Client: The target is a Bacteroidales phosphopantetheine attachment site, possibly one domain of a larger protein: MEELKKKLEDILDVETVNDEDVLEEFDYWDSLAILSIISMASESYKKTFKAADIRECKTIGDLCKLILN

The starting antibody Fv, numbered sequentially along each chain, is: VH: EVQLVESGGGLVQPGGSLRLSCAASGFTFSDPATHWVRQAPGKGLEWVAVIYPRFGITAYADSVKGRFTISADTSKNTAYLQMNSLRAEDTAVYYCARGKTFGSRRMAYWGQGTLVTVSS VL: DIQMTQSPSSLSASVGDRVTITCRASQDIKRQLAWYQQKPGKAPKLLIYSASNLQSGVPSRFSGSGSGTDFTLTISSLQPEDFATYYCQQRWPYPETFGQGTKVEIK

In silico complex, binder last:
């Protein structure tokens, strides 16, 4: 969990993320971030996602549950 | 230890071409984003280009668009700047700068620069 | 393209002084601003990213603030090693652009 959040902080260019944070409210929530999340999930967590899967998540908590499931 | 080393600078005539290299070592990630930033003698910094090799994303400053091409060979941990149709105003020290990961937007790591002089 | 205007262009201050440098963007750039330090003959060094976040290894006397169009770099207690030129940089949208720089001289 904490290691995943550190990777998300780098992708989103922020110091800290919390489970309740709304993804679309990050300045850098864009196509590059979504591509980076897909690539990170594949490389570090061996999970394959499409952009639609990532876009269905609303919060950091939702995204972490998706990747770690 | 992370290092970036630029090479390929030198003296070239207007209209000529040069290829700059940015060789990286010590990075954990294989294909981080790479920027080129230049500084004319006695002047400020000017952003030139970026590549995100994993995604094939590039962008250029208007002053170099159509003349310069950024590329990367991730198997060699090296980025390149191909500079064609060089002009006197392209004279500068050229720095490469990198983010931490393949998607990182920060210019956290810098090389020491390579001088390009465009002169008759 | 977005123009970044720094103020002042240069300043002199004593060791221990509080120094403030401003940067204004010609358009709203949210928090997508970085600050760099450059010493003569050296590459720039990243100090602050995303307007207010301190880069790893940068002394805590450096801080950044602002959003939208108006941004500030503050050095809370100037040290002799802080003699340098400081640049702001907008990072969204492309092309990225730098301010003209502010030269800080120690009295």
């Amino acid at each position: 969990m904490e290691e995943l959040k550190k990777k998300l902080e780098d992708i989103l260019d922020v110091e800290t993320v919390n489970d309740e944070d709304v993804l679309e409210e990050f300045d850098y929530w864009d196509s590059l971030a979504i591509l980076s999340i897909i690539s990170m999930a594949s490389e570090s967590y061996k999970k394959t996602f499409k952009a639609a899967d990532i876009r269905e998540c609303k919060t950091i908590g939702d995204l972490c549950k998706l990747i770690l499931n | 230890e992370v290092q970036l080393v630029e090479s390929g600078g030198g003296l070239v005539q207007p209209g000529g071409s040069l290829r700059l290299s940015c060789a990286a070592s010590g990075f954990t990630f294989s294909d981080p984003a790479t920027h080129w930033v230049r500084q004319a003698p006695g002047k400020g910094l000017e952003w030139v280009a970026v590549i995100y090799p994993r995604f094939g994303i590039t962008a250029y400053a208007d002053s170099v668009k159509g003349r310069f091409t950024i590329s990367a060979d991730t198997s060699k941990n090296t980025a390149y700047l191909q500079m064609n149709s060089l002009r006197a105003e392209d004279t500068a020290v050229y720095y490469c700068a990198r983010g931490k990961t393949f998607g990182s937007r920060r210019m956290a790591y810098w090389g020491q620069g390579t001088l390009v002089t465009v002169s008759s | 393209d977005i123009q970044m205007t720094q103020s002042p262009s240069s300043l002199s201050a004593s060791v221990g002084d509080r120094v403030t440098i401003t940067c204004r963007a010609s358009q709203d750039i949210k928090r997508q601003l970085a600050w760099y330090q450059q010493k003569p003959g050296k590459a720039p060094k990243l100090l602050i990213y995303s307007a207010s976040n301190l880069q790893s290894g940068v002394p805590s006397r450096f801080s950044g603030s602002g959003s939208g169009t108006d941004f500030t770099l503050t050095i809370s207690s100037l040290q002799p090693e802080d003699f340098a030129t400081y640049y702001c940089q907008q990072r969204w949208p492309y092309p990225e652009t730098f301010g003209q720089g502010t030269k800080v001289e120690i009295k």

Where is the site?

Consultant: It spans target helix residues D10, I11, L32, A33, L35, S36, S39, M40 and E43, and loop residues D13, V14, E15, D27, Y28 and D30, mixing acidic and hydrophobic surfaces. All structures and outcomes here are computed, not measured.

Client: What does the first step, heavy-chain R54G with light-chain N53S, do?

Consultant: It is predicted to be deleterious. Glycine in CDR-H2 gives up the salt bridge to target E43, a plausible cost, while serine in CDR-L2 only grazes target E15. The starting design remains the current lead.

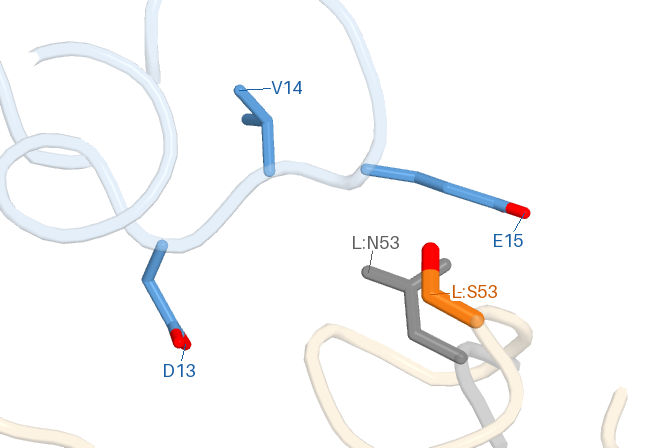
Light-chain N53S near target D13, V14 and E15; close-ups show old side chains gray, new ones orange and target residues blue. These views use one predicted model apiece and draw its polar contacts as dashes; some don't hold up in repeat predictions, and the text doesn't count them.

Client: And heavy-chain G103I with light-chain R91N?

Consultant: The predicted effect is strongly negative. Isoleucine in CDR-H3 reaches target I11, L32 and S36, but neighbouring F102 loses target M40. In CDR-L3, asparagine trades the target D13 salt bridge for a hydrogen bond to Y28.

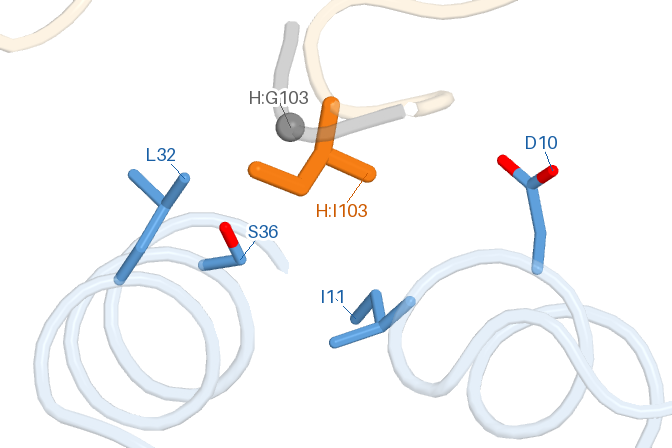
Heavy-chain G103I with target D10, I11, L32 and S36.

Client: Heavy-chain T101Y and R105V?

Consultant: These are predicted to be highly deleterious, leaving no reliable binding arrangement. In the current lead, T101 hydrogen-bonds to target D10, while R105 lies against target Y28 and L32 and pairs with D30. Valine lacks that reach and charge.

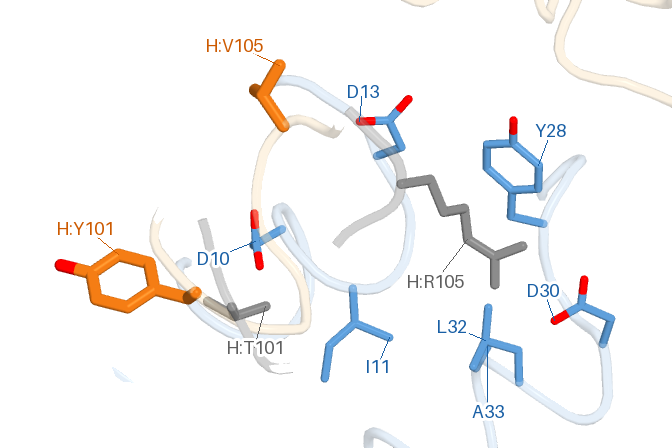
Heavy-chain T101Y and R105V, overlaid on the earlier pose, near target D10, Y28, D30 and L32.

Client: Heavy-chain F29D with light-chain N53S?

Consultant: The predicted effect is positive, making this the current lead. Position 29, in CDR-H1, has no stable target contact before or after, and S53 just brushes target E15. Light-chain R31 gains a backbone hydrogen bond to target D27, but the contacts explain little.

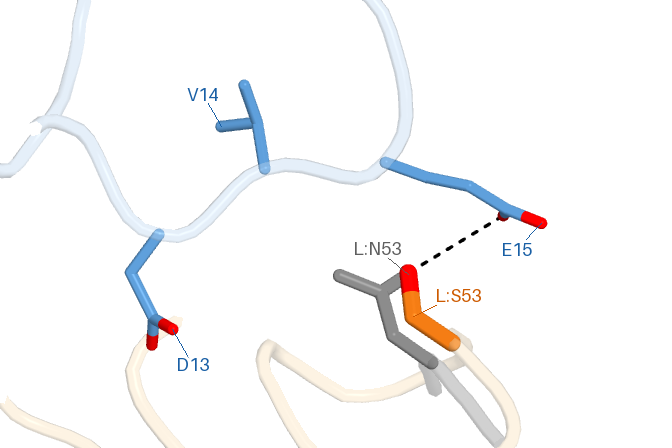
Light-chain N53S beside target D13, V14 and E15.

Client: What about heavy-chain R105S and R106H with light-chain R91M?

Consultant: That step is predicted to be deleterious, and the antibody sits differently. Salt bridges to target D30 and D13 give way to backbone hydrogen bonds and packing around target Y28, D30 and S31. Removing positive charge probably suits this acidic surface poorly.

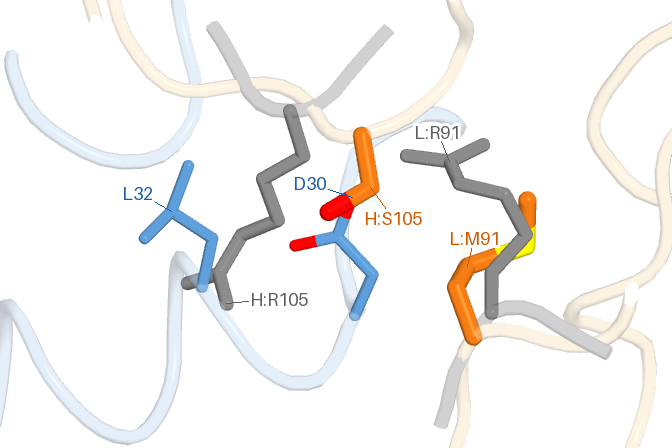
Heavy-chain R105S and light-chain R91M near target D30 and L32, with the old binder overlaid on the new pose.

Client: Heavy-chain Y52L and I57T, plus light-chain W92F?

Consultant: The predicted effect is negative. Both new CDR-H2 residues contact target L32, as Y52 does in the current lead. However, F92 lacks the tryptophan's contact with target Y28, and light-chain Q32 loses its hydrogen bond there.

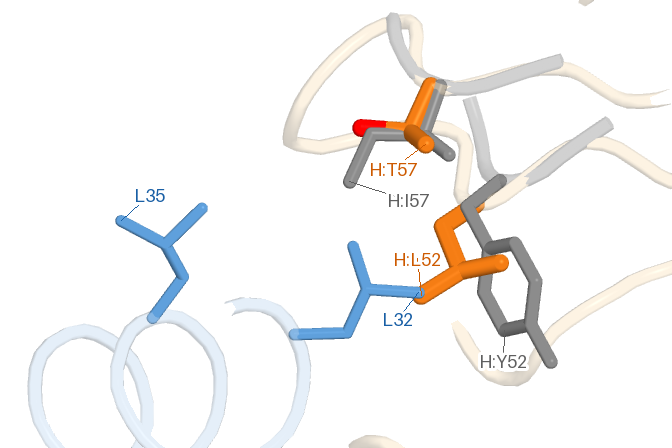
Heavy-chain Y52L and I57T with target L32 and L35.

Client: Heavy-chain R105G with light-chain R31E and S50T?

Consultant: Together they are predicted to be severely deleterious, and the pose becomes uncertain. Glycine removes the side chain that pairs with target D30, glutamate may repel target D27, and threonine replaces a serine hydrogen-bonded to target D13.

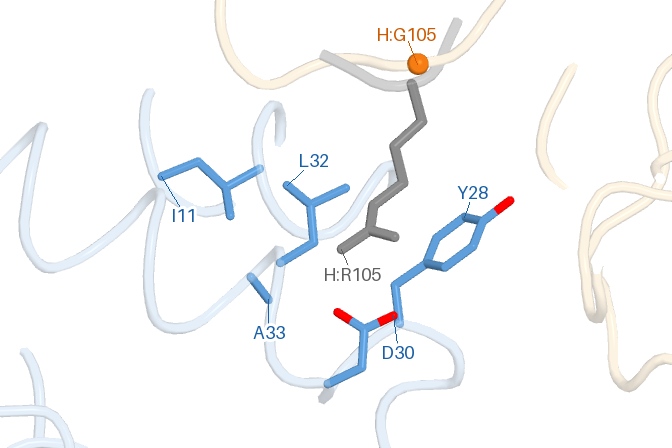
Heavy-chain R105G, overlaid on the earlier pose, near target Y28, D30 and L32.

Client: Heavy-chain F55S with light-chain S53T?

Consultant: Here the predicted effect is sharply negative. The CDR-H2 phenylalanine covers target L32, L35, S36 and S39, whereas serine keeps only L35. Threonine's contact with target E15 apparently cannot compensate.

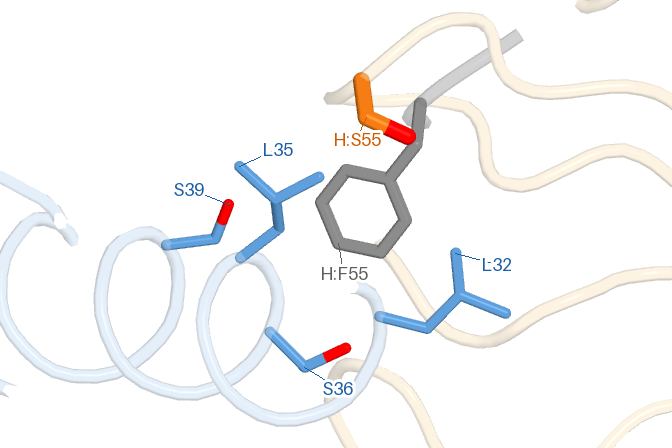
Heavy-chain F55S facing target L32, L35, S36 and S39.

Client: Light-chain Y49W and W92L?

Consultant: This pair is predicted to be beneficial and joins the current lead. At framework position 49, the larger ring extends from target D13 onto V14 and E15. That may outweigh L92's fainter contact with target Y28 and light-chain S50's lost hydrogen bonds to D13.

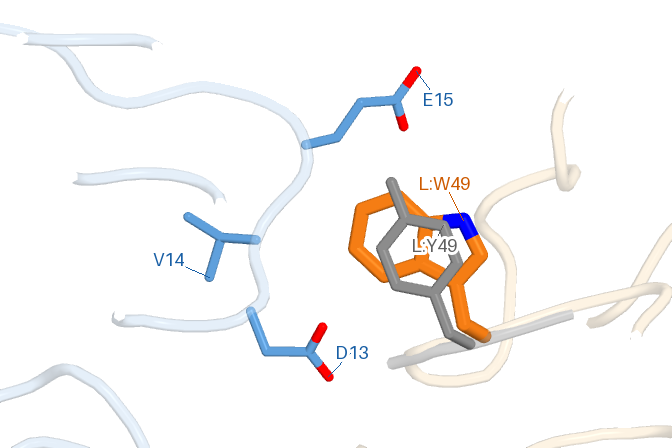
Light-chain Y49W against target D13, V14 and E15.

Client: Heavy-chain R105F with light-chain W49F and S53N?

Consultant: The predicted effect is heavily negative, with no dependable pose. F105 cannot form a salt bridge with target D30, F49 offers the target loop a smaller ring, and N53 replaces a serine now hydrogen-bonded to target E15.

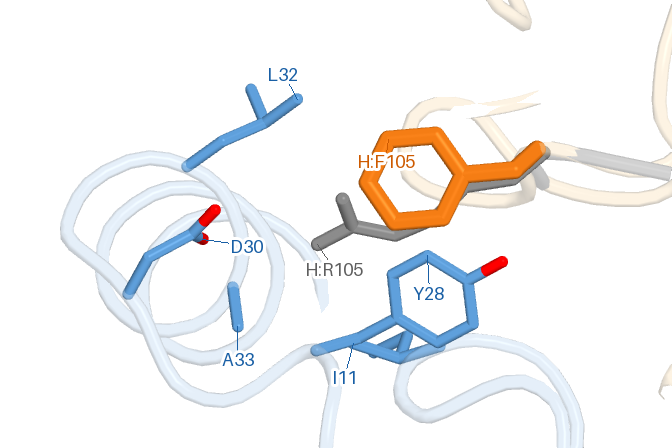
Heavy-chain R105F near target Y28, D30 and L32.

Client: Heavy-chain Y52M and S104Y with light-chain L92M?

Consultant: They are predicted to be strongly deleterious. Neither methionine holds a target contact, so Y52's packing against target L32 disappears. Y104 merely skims target S36, sacrificing serine's hydrogen bond to D10.

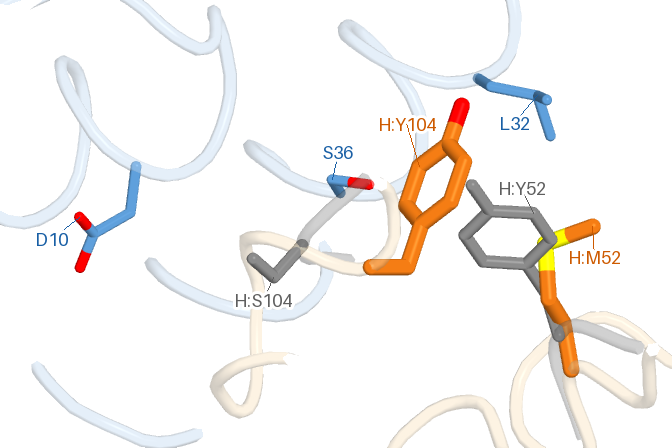
Heavy-chain Y52M and S104Y with target D10, L32 and S36.

Client: Proline substitutions, heavy-chain G103P and light-chain R91P?

Consultant: The predicted effect is large and negative. P103 meets target I11 and S36, but heavy-chain F102 loses target S39 and M40, perhaps because proline constrains the loop. P91 rests against target Y28 without arginine's backbone hydrogen bond or its D13 salt bridge.

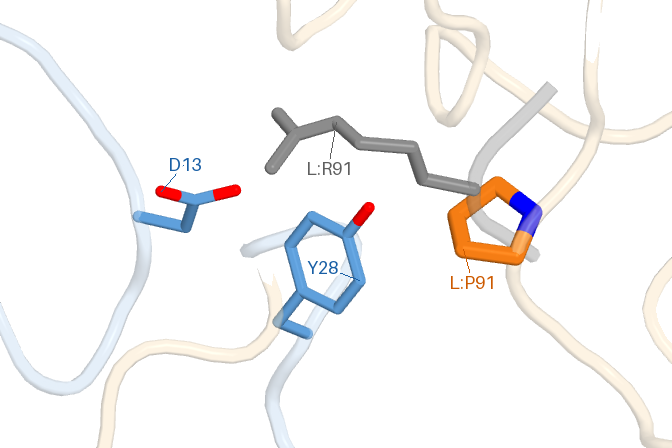
Light-chain R91P with target D13 and Y28.

Client: Heavy-chain F55G with light-chain Q32E and L92R?

Consultant: That combination is predicted to be very deleterious. Glycine abandons F55's patch on the target helix. In CDR-L1, E32 retains target Y28 but loses glutamine's hydrogen bond to D27 and puts negative charge near D13 and D27. R92's new bond to the D27 backbone seems insufficient.

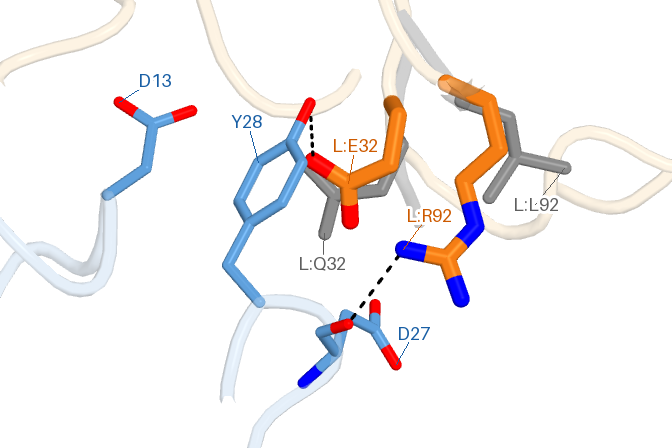
Light-chain Q32E and L92R near target D13, D27 and Y28.

Client: Heavy-chain S104N with light-chain I29V and R91K?

Consultant: The predicted effect is positive, and all three enter the current lead. Where serine bonds to target D10, asparagine's amide links D10's backbone and D13, possibly explaining the gain. K91 keeps the backbone hydrogen bond to target Y28 but drops the D13 salt bridge, which thus appears dispensable. Neither I29 nor V29 steadily contacts the target.

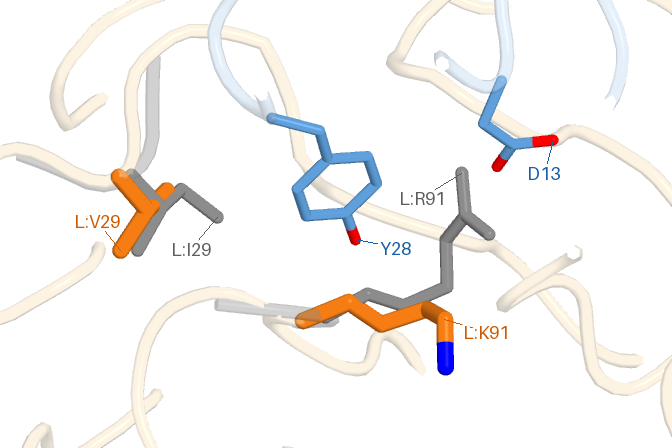
Light-chain R91K and I29V, with target D13 and Y28.

Client: Heavy-chain G103Y and R106K with light-chain W49T?

Consultant: This step is predicted to be highly deleterious. Y103 reaches target K7, D10 and I11, but neighbouring N104 loses its hydrogen bonds. K106 gives up the target D13 salt bridge, and T49 leaves the target loop that tryptophan covers.

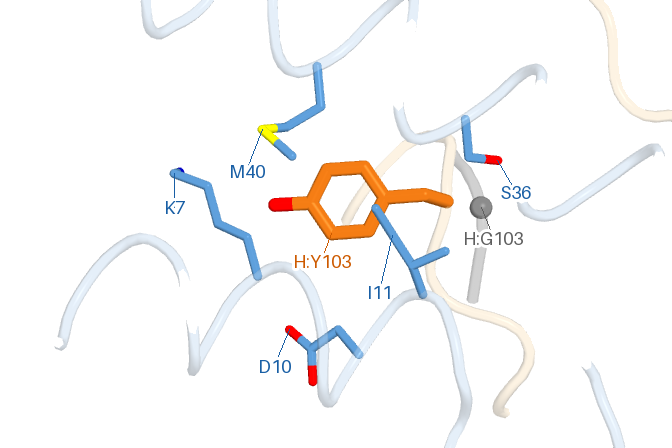
Heavy-chain G103Y among target K7, D10, I11, S36 and M40.

Client: Heavy-chain R105G with light-chain R31K and L54S?

Consultant: The predicted effect is strongly negative, and the pose shifts. G105 loses target Y28 and D30 and scarcely reaches L32, while S54 loses a faint contact with target E15. K31 engages target E25 and forms a salt bridge with D27, apparently without making up the loss.

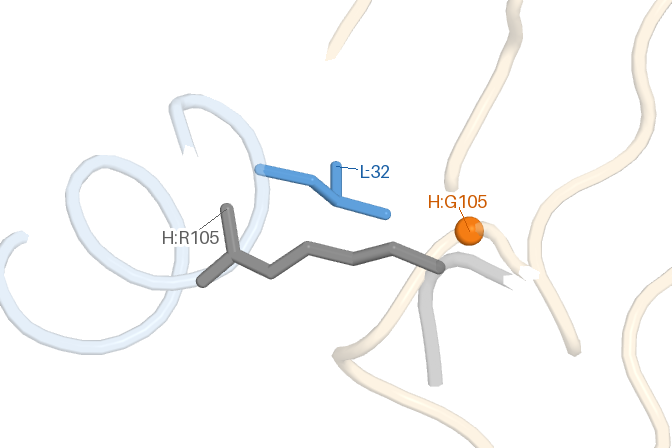
Heavy-chain R105G near target L32, with the old binder overlaid on the new pose.

Client: Heavy-chain Y52F and F102Y with light-chain S53D?

Consultant: These are predicted to be deleterious. Both rings keep their packing partners, and Y102 adds a hydrogen bond to the target M40 backbone. The likelier problem is D53, which replaces a hydrogen bond to target E15 with like-charge proximity.

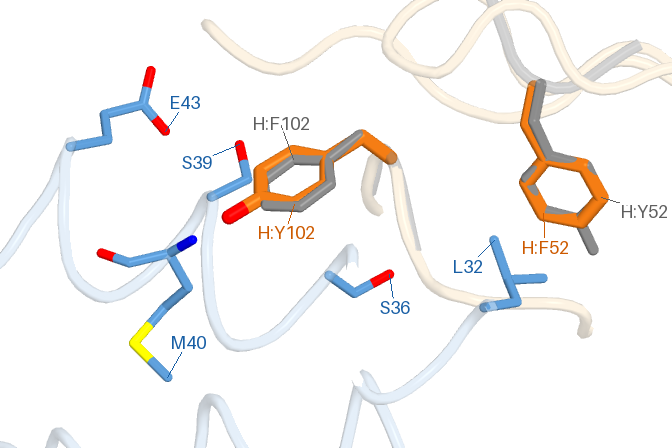
Heavy-chain Y52F and F102Y with target L32, S36, S39, M40 and E43.

Client: Which design comes out best overall?

Consultant: The one carrying heavy-chain F29D and S104N with light-chain I29V, Y49W, N53S, R91K and W92L. It is predicted to be far better than the start, with a confidently modelled interface. Its sequence is: VH: EVQLVESGGGLVQPGGSLRLSCAASGFTDSDPATHWVRQAPGKGLEWVAVIYPRFGITAYADSVKGRFTISADTSKNTAYLQMNSLRAEDTAVYYCARGKTFGNRRMAYWGQGTLVTVSS VL: DIQMTQSPSSLSASVGDRVTITCRASQDVKRQLAWYQQKPGKAPKLLIWSASSLQSGVPSRFSGSGSGTDFTLTISSLQPEDFATYYCQQKLPYPETFGQGTKVEIK

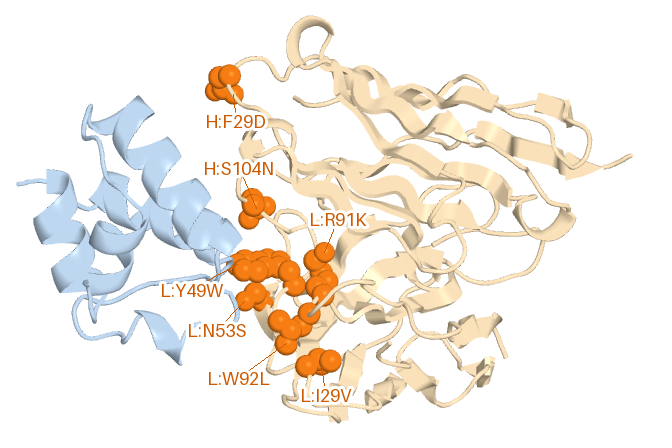
The final complex, with the target pale blue, the binder pale orange and side chains differing from the start as orange spheres.

Client: So what does this target want from a binder?

Consultant: The predictions favor aromatic side chains at heavy-chain 52, 55 and 102 over the target surface from L32 to M40. They favor heavy-chain arginines at 54, 105 and 106, pairing with target E43, D30 and D13, and light-chain W49 across target D13 to E15. Neutral polar residues supply hydrogen bonds: heavy-chain N104 to target D10 and D13, light-chain Q32 to D27 and Y28, and light-chain S53 to E15.

They disfavor replacing heavy-chain R105, shrinking heavy-chain F55, enlarging heavy-chain G103, and placing acidic residues beside the target's carboxylates. Because every step combines changes, these single-position preferences remain inferences.